Substitutions in a nanobody against a DUF2203 domain-containing protein

The target was a DUF2203 domain-containing protein from an Acidobacteriota bacterium.

Target sequence: MADSAAADKKRFTYDEAVRLLPEVRRITDAAYRAVDSASAEASTTEQAQAQVEALVTRWAQDVMALGLEVKGLWLVDFDSGSGYYCWQYPEEGLQFFHTYEEGFRGRTRIH

Starting nanobody, numbered sequentially along the chain: QVQLQESGGGLVQPGGSLRLSCAASGTNVGLSLNGWYRQAPGKERELVASILTPTLTSYAESVEGRFTISRDNVKNTLYLQMNSLKPEDTAMYYCRDGFYGSWGQGTQVTVSS

The predicted pose of the binder on its target:
Amino acid sequence: MADSAAADKKRFTYDEAVRLLPEVRRITDAAYRAVDSASAEASTTEQAQAQVEALVTRWAQDVMALGLEVKGLWLVDFDSGSGYYCWQYPEEGLQFFHTYEEGFRGRTRIH
Amino acid sequence: QVQLQESGGGLVQPGGSLRLSCAASGTNVGLSLNGWYRQAPGKERELVASILTPTLTSYAESVEGRFTISRDNVKNTLYLQMNSLKPEDTAMYYCRDGFYGSWGQGTQVTVSS
């Protein structure tokens, strides 16, 4: 997916990721709320599905433009060079890490 | 528990087509970044295609224009349509759920005359 920009991928120290998290949270919160509103306002199932798809695609593109990886809704990974700092909306902080081979359930708490 | 079961592999002649399927449970394919990977003998596993939404897909250069990733959210199943197959496509093909980092057991694709 966005892998065509692999040469532009950024690796993050923990501190760098923590500093960027407020922006990621803001972008994700806005997208989450927009998806919720679009579902409530849609007059047809097809309209709801098209609107949600566009919002999720836009969210993913915005997150990836910051050098991050999207592994699902609403799950964002910060590449550390040795694995991922892992954040799922609406977690308050950047509290979890997993290896490149693992995913959400393999996360371990950093602190 | 996430379980991923690939099927649809086999022996096919160059220029032929195959459709791989990955039936999933314990995860929602419609909410995950899903991918197909392949590994040929003696080589590292490589990403072939991935999908987050129907319009947010990615393909390895070697398969672009020939392979199409898709999914059926009702059946919770990921697909890889492989056309114009070449001997270089011979590999074990795996599906992966990006959310949980889970892998299937793989299905063998062999392209030879």

All structures and effects described here were predicted by computation, and none was tested in an experiment.

The first mutant combined Leu56→Val and Ser58→Asn in the binder's CDR2, and predicted binding fell far below that of the starting design, which served as the reference. Leu56 had rested against target Met64, while Ser58 had no lasting contact. The mutant could not be placed reliably on the target. The shorter valine may have fallen short of Met64, but the two effects could not be separated. Neither substitution was kept.

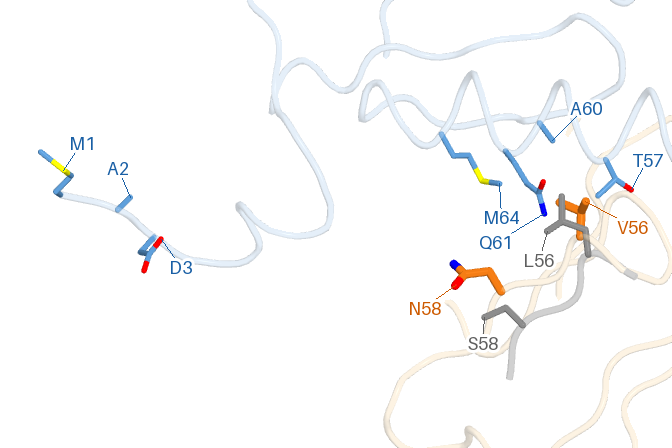
Leu56→Val and Ser58→Asn near target Thr57, Ala60, Gln61 and Met64, with old side chains gray, new ones orange and target residues blue. Dashes in these pictures mark polar contacts in a single prediction; some don't hold up in repeat predictions, and the text doesn't count them.

Thr53→His in CDR2 greatly reduced modelled target engagement and was dropped. The threonine had sat against a target helix, touching Val56 and hydrogen bonding to Thr57. With histidine, no convincing complex emerged, perhaps because a ring was too bulky for a site that suited a small hydroxyl-bearing side chain.

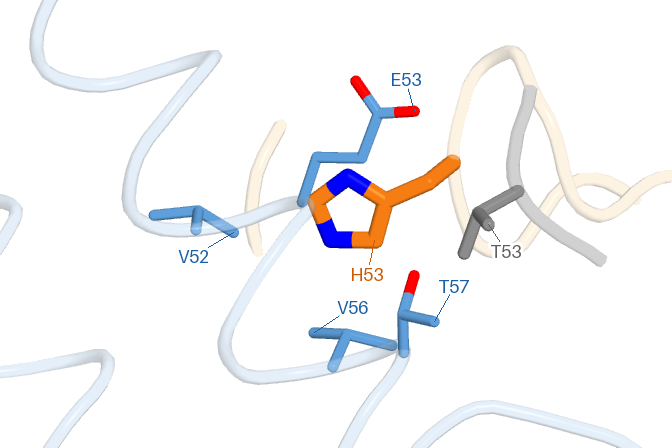
Thr53→His beside target Val52, Glu53, Val56 and Thr57.

For predicted binding, Gly30→Ser in CDR1 was beneficial, and this mutant became the reference. Neither residue made a persistent contact with the target, so the contacts did not explain the gain. Serine allows less backbone freedom than glycine and may have steadied the loop.

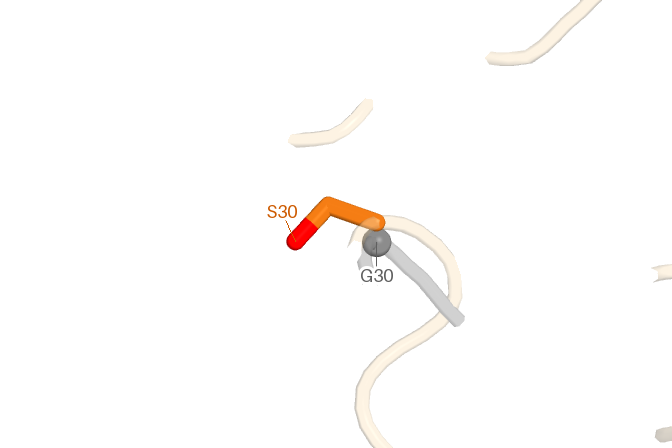
Gly30→Ser, with no target residue near enough to be drawn.

With Phe99→Leu in CDR3, computed binding was sharply down against the reference. The phenylalanine had lain against target Gly72, Leu75 and Phe104, its backbone hydrogen bonded to those of Lys71 and Phe104. The mutant had no well-defined binding mode, suggesting that hydrophobic character alone could not replace the broad, flat ring in this design. Phe99 stayed.

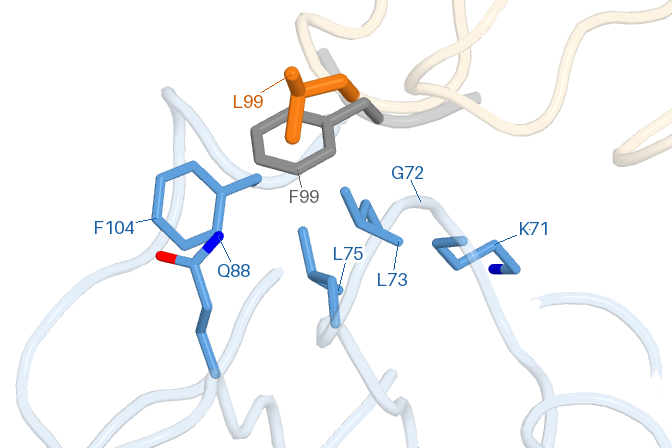
Phe99→Leu among target Lys71, Gly72, Leu75 and Phe104.

Together, Gly26→Lys in CDR1 and Arg96→Lys in CDR3 strongly reduced predicted engagement and were discarded. Gly26 had only grazed target Arg105, whereas Arg96 had hydrogen bonded to the backbone of target Tyr100 and Glu101. The mutant's placement was uncertain. Lysine keeps arginine's charge but lacks its forked array of hydrogen bond donors, a plausible cause, although the change at position 26 could also have been responsible.

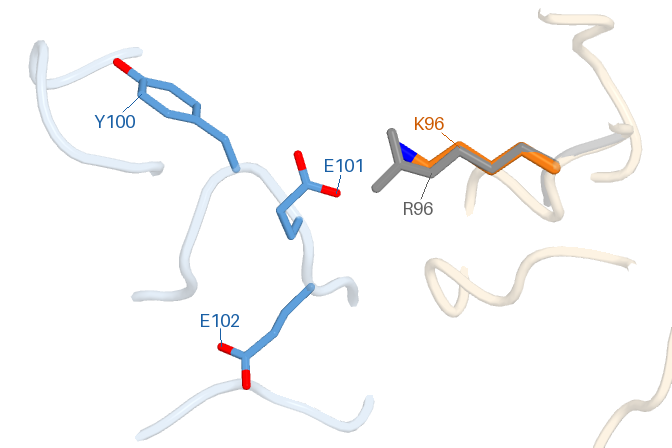
Arg96→Lys, overlaid on the earlier design's pose, near target Tyr100, Glu101 and Glu102.

Pairing Leu52→Trp in CDR2 with Phe99→Gly in CDR3 was very harmful to modelled binding, and the reference stood. Leu52 had touched target Val70, and Phe99 had covered target Gly72, Leu75 and Phe104. No dependable complex was obtained. Removing the side chain at position 99 might alone have explained the loss, so the mutant said little about tryptophan at 52.

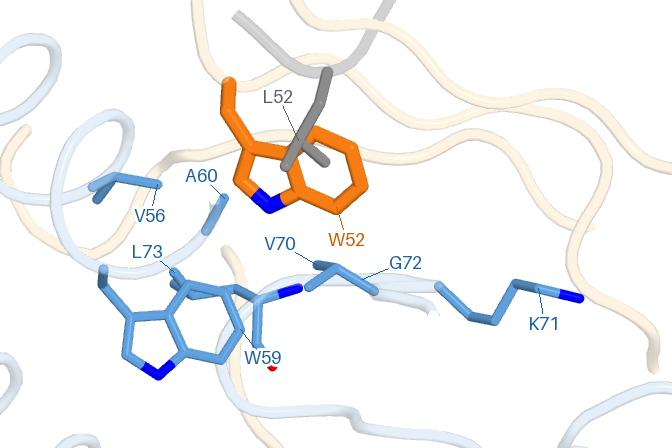
Leu52→Trp among target Val56, Trp59, Ala60, Val70 and Leu73.

Phe99→Lys sent predicted binding far below the reference and was rejected. Lysine preserved the backbone hydrogen bonds to target Lys71 and Phe104 and still leaned on Leu75 and Phe104, but lost Gly72. Elsewhere, binder Leu52 picked up contact with Gly72, and binder Thr53 stopped packing against target Thr57. In this background, a flexible, charged chain appeared to be a poor substitute for the ring.

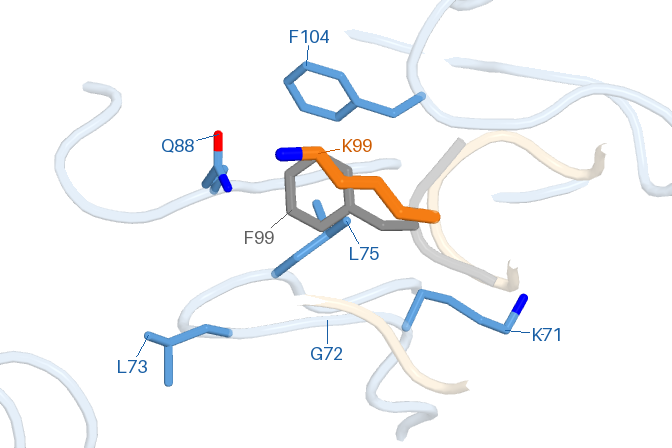
Phe99→Lys with target Lys71, Gly72, Leu73, Leu75, Gln88 and Phe104.

Leu52→Phe in CDR2 improved computed target engagement. Where leucine had reached only target Val70, phenylalanine also met Gly72, Leu73 and the helix residues Val56, Trp59 and Ala60. The larger ring probably filled a hydrophobic hollow between helix and strand. That apparently outweighed the contacts lost between binder Thr53 and target Val56, binder Arg96 and the target Glu101 backbone, and binder Phe99 and target Gly72. The mutant, carrying Ser30 and Phe52, became the reference.

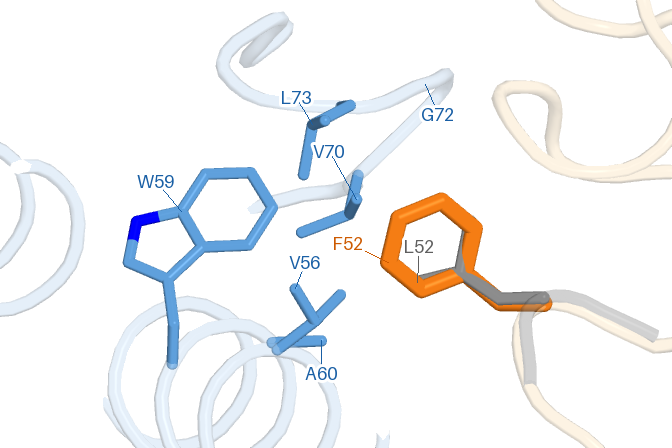
Leu52→Phe among target Val56, Trp59, Ala60, Val70, Gly72 and Leu73.

At the same position, Phe52→Thr was severely harmful to predicted binding. The ring's contacts across the target helix and strand gave way to an ill-defined complex. A small, polar side chain would be expected to leave the hollow unfilled, consistent with phenylalanine also outperforming leucine. Phe52 was retained.

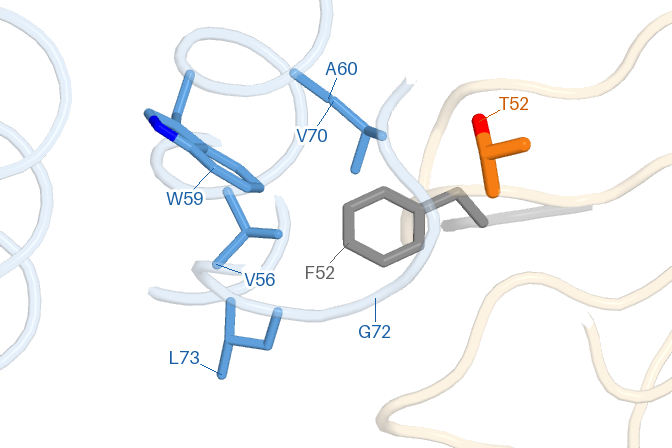
Phe52→Thr, overlaid on the earlier design's pose, with target Val56, Trp59, Ala60, Val70 and Leu73.

With Thr55→Ala in CDR2 and Gly98→Glu in CDR3, modelled binding went up, and both were carried into the reference. Alanine gave up a hydrogen bond to target Thr57 and merely brushed it, while glutamate, like the glycine before it, hardly met target Lys71. Binder Arg96 regained its bond to the target Glu101 backbone, and binder Phe99 its contact with target Gly72. The loops may have settled better, or glutamate may have been attracted to the positive Lys71, but neither substitution could be credited alone.

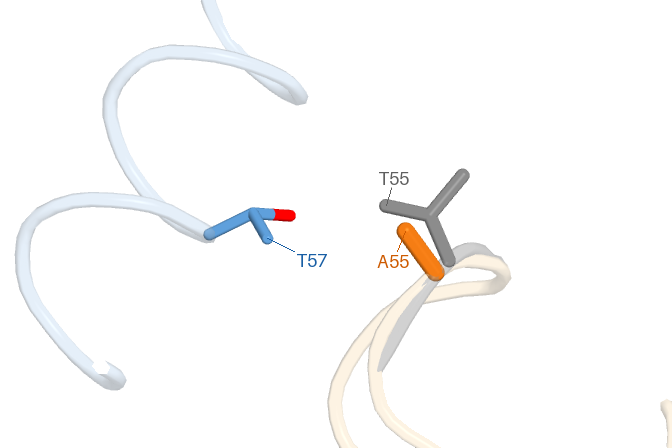
Thr55→Ala beside target Thr57.

The effect of Gly101→Lys in CDR3 was a large reduction in predicted engagement, so glycine stayed. It had been in light contact with the target loop at Glu101, Glu102 and Gly103, and the mutant found no reliable orientation. Although the nearby acidic residues might seem to invite a lysine, the site may have lacked room for it or needed glycine's backbone flexibility.

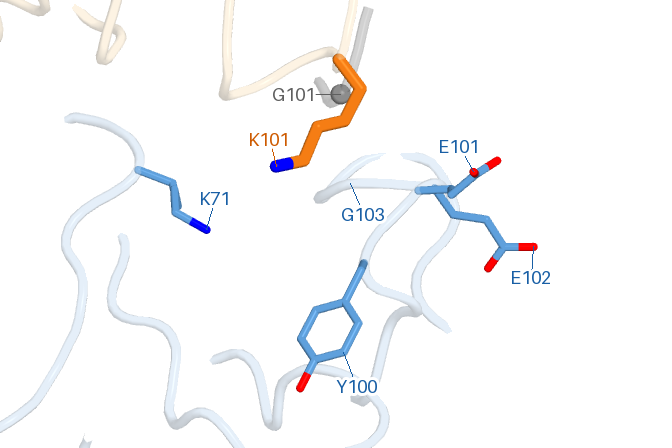
Gly101→Lys near target Lys71, Tyr100, Glu101, Glu102 and Gly103.

For computed binding, Ser32→Ala in CDR1 was of little consequence and was not adopted. Both residues only skimmed target Lys71 and Gly72, suggesting that the serine hydroxyl contributed little.

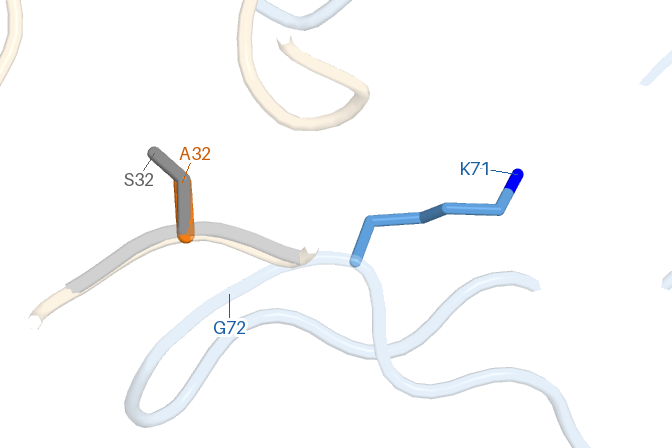
Ser32→Ala next to target Lys71 and Gly72.

Leu56→Arg in CDR2 with Tyr100→Gln in CDR3 brought predicted binding steeply down, and neither was kept. Binder Leu56 had lain against target Met64 and binder Tyr100 against target Arg105, whereas the mutant's contacts could not be assigned with confidence. Placing a charge beside methionine or removing an aromatic face from arginine could each have been costly.

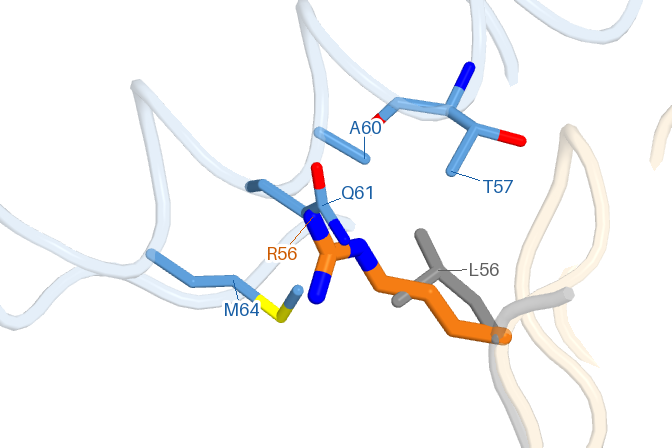
Leu56→Arg, overlaid on the earlier design's pose, near target Thr57, Ala60, Gln61 and Met64.

Glu98→Arg and Tyr100→His, both in CDR3, greatly reduced modelled engagement and were set aside. Glu98 had been at the edge of contact with target Lys71, and the tyrosine had rested on target Arg105. No trustworthy arrangement replaced these contacts. Repulsion between the new arginine and Lys71, poorer packing by the smaller histidine, or both may have been to blame.

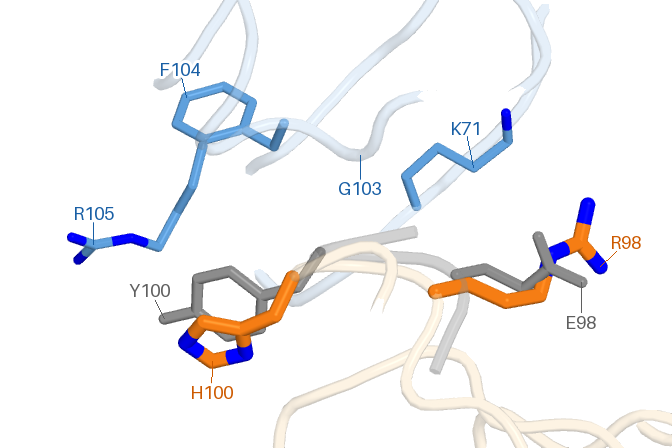
Glu98→Arg and Tyr100→His near target Lys71, Gly103, Phe104 and Arg105.

Leu33→Phe in CDR1 made little difference to predicted binding, and the reference was unchanged. Phenylalanine kept leucine's packing and backbone hydrogen bond with target Lys71 and also reached Met64 and Val70, while binder Thr53 gained contact with target Glu53. Touching more of the target did not in itself make a better design.

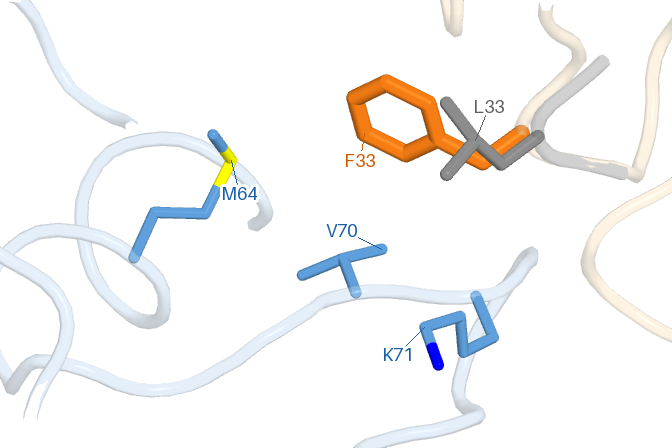
Leu33→Phe beside target Met64, Val70 and Lys71.

With Leu33→Ser, computed binding was essentially flat, and leucine stayed. Serine maintained the packing and backbone hydrogen bond with target Lys71 and added a bond to the backbone of target Val70. Since leucine, phenylalanine and serine performed alike, this position probably contributed mainly through its backbone.

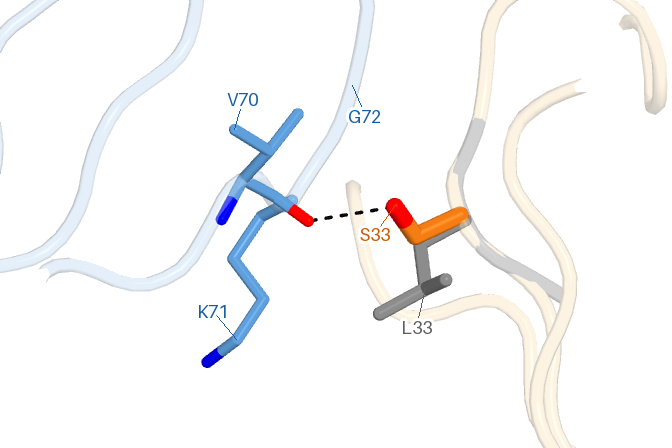
Leu33→Ser beside target Val70, Lys71 and Gly72.

Phe99→Lys, now made in a reference containing Phe52, Ala55 and Glu98, gave comparable predicted engagement and was not adopted. Lysine kept the packing against target Leu75 and Phe104 and the backbone bond to Phe104, but lost the Gly72 contact and the backbone bond to Lys71. Binder Tyr100 gained contact with target Phe104. These local changes did not explain why a formerly damaging substitution was tolerated. Possibly the intervening substitutions had made the interface less dependent on the ring.

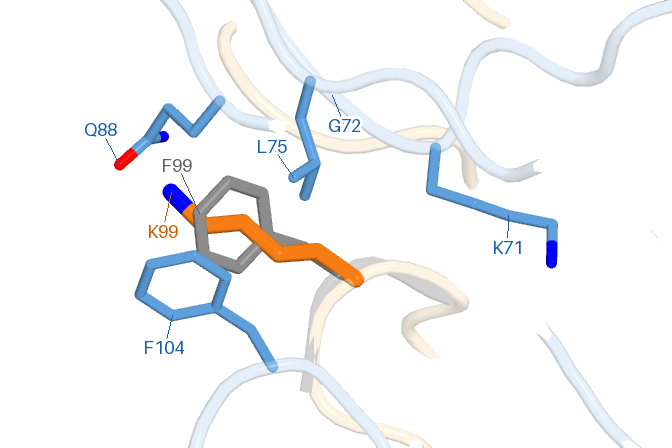
Phe99→Lys with target Lys71, Gly72, Leu75, Gln88 and Phe104.

The best design overall carried Gly30→Ser, Leu52→Phe, Thr55→Ala and Gly98→Glu. It was predicted to bind far better than the starting nanobody, with a confidently modelled interface.

Final sequence: QVQLQESGGGLVQPGGSLRLSCAASGTNVSLSLNGWYRQAPGKERELVASIFTPALTSYAESVEGRFTISRDNVKNTLYLQMNSLKPEDTAMYYCRDEFYGSWGQGTQVTVSS

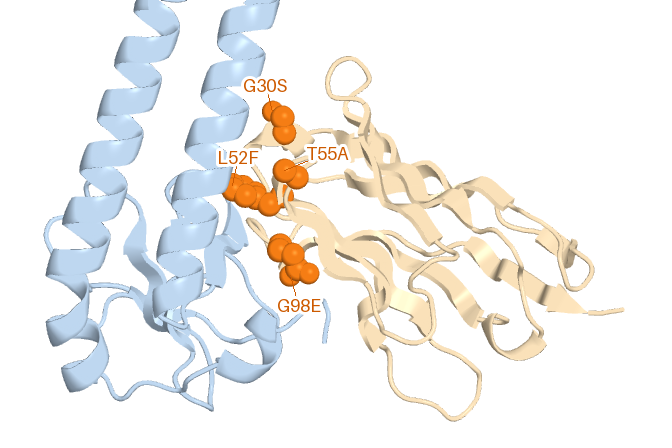
The whole final complex, with the target pale blue, the binder pale orange and the side chains that differ from the start shown as orange spheres.

For this target, the predictions favored a binder with phenylalanine at position 52, bridging the target helix around Trp59 and the strand around Val70. Backbone hydrogen bonds ran from binder positions 31, 33 and 99 to target Leu73, Lys71 and Phe104. The side chain at 33 could vary widely, while phenylalanine was the safest choice at 99, where lysine was tolerated only in the later background. The favored binder also had a small hydrogen bonding threonine at 53, serine at 30 and glycine at 101. On the weaker evidence of paired substitutions, it had a hydrophobic leucine at 56, arginine at 96 to bond with the target backbone, an aromatic tyrosine at 100, and Ala55 together with Glu98.

The predictions argued against a small polar residue at binder position 52, histidine at 53, leucine at 99 and lysine at 101. They also disfavored every pair that replaced binder Leu56, Arg96 or Tyr100, even where the exchange looked conservative.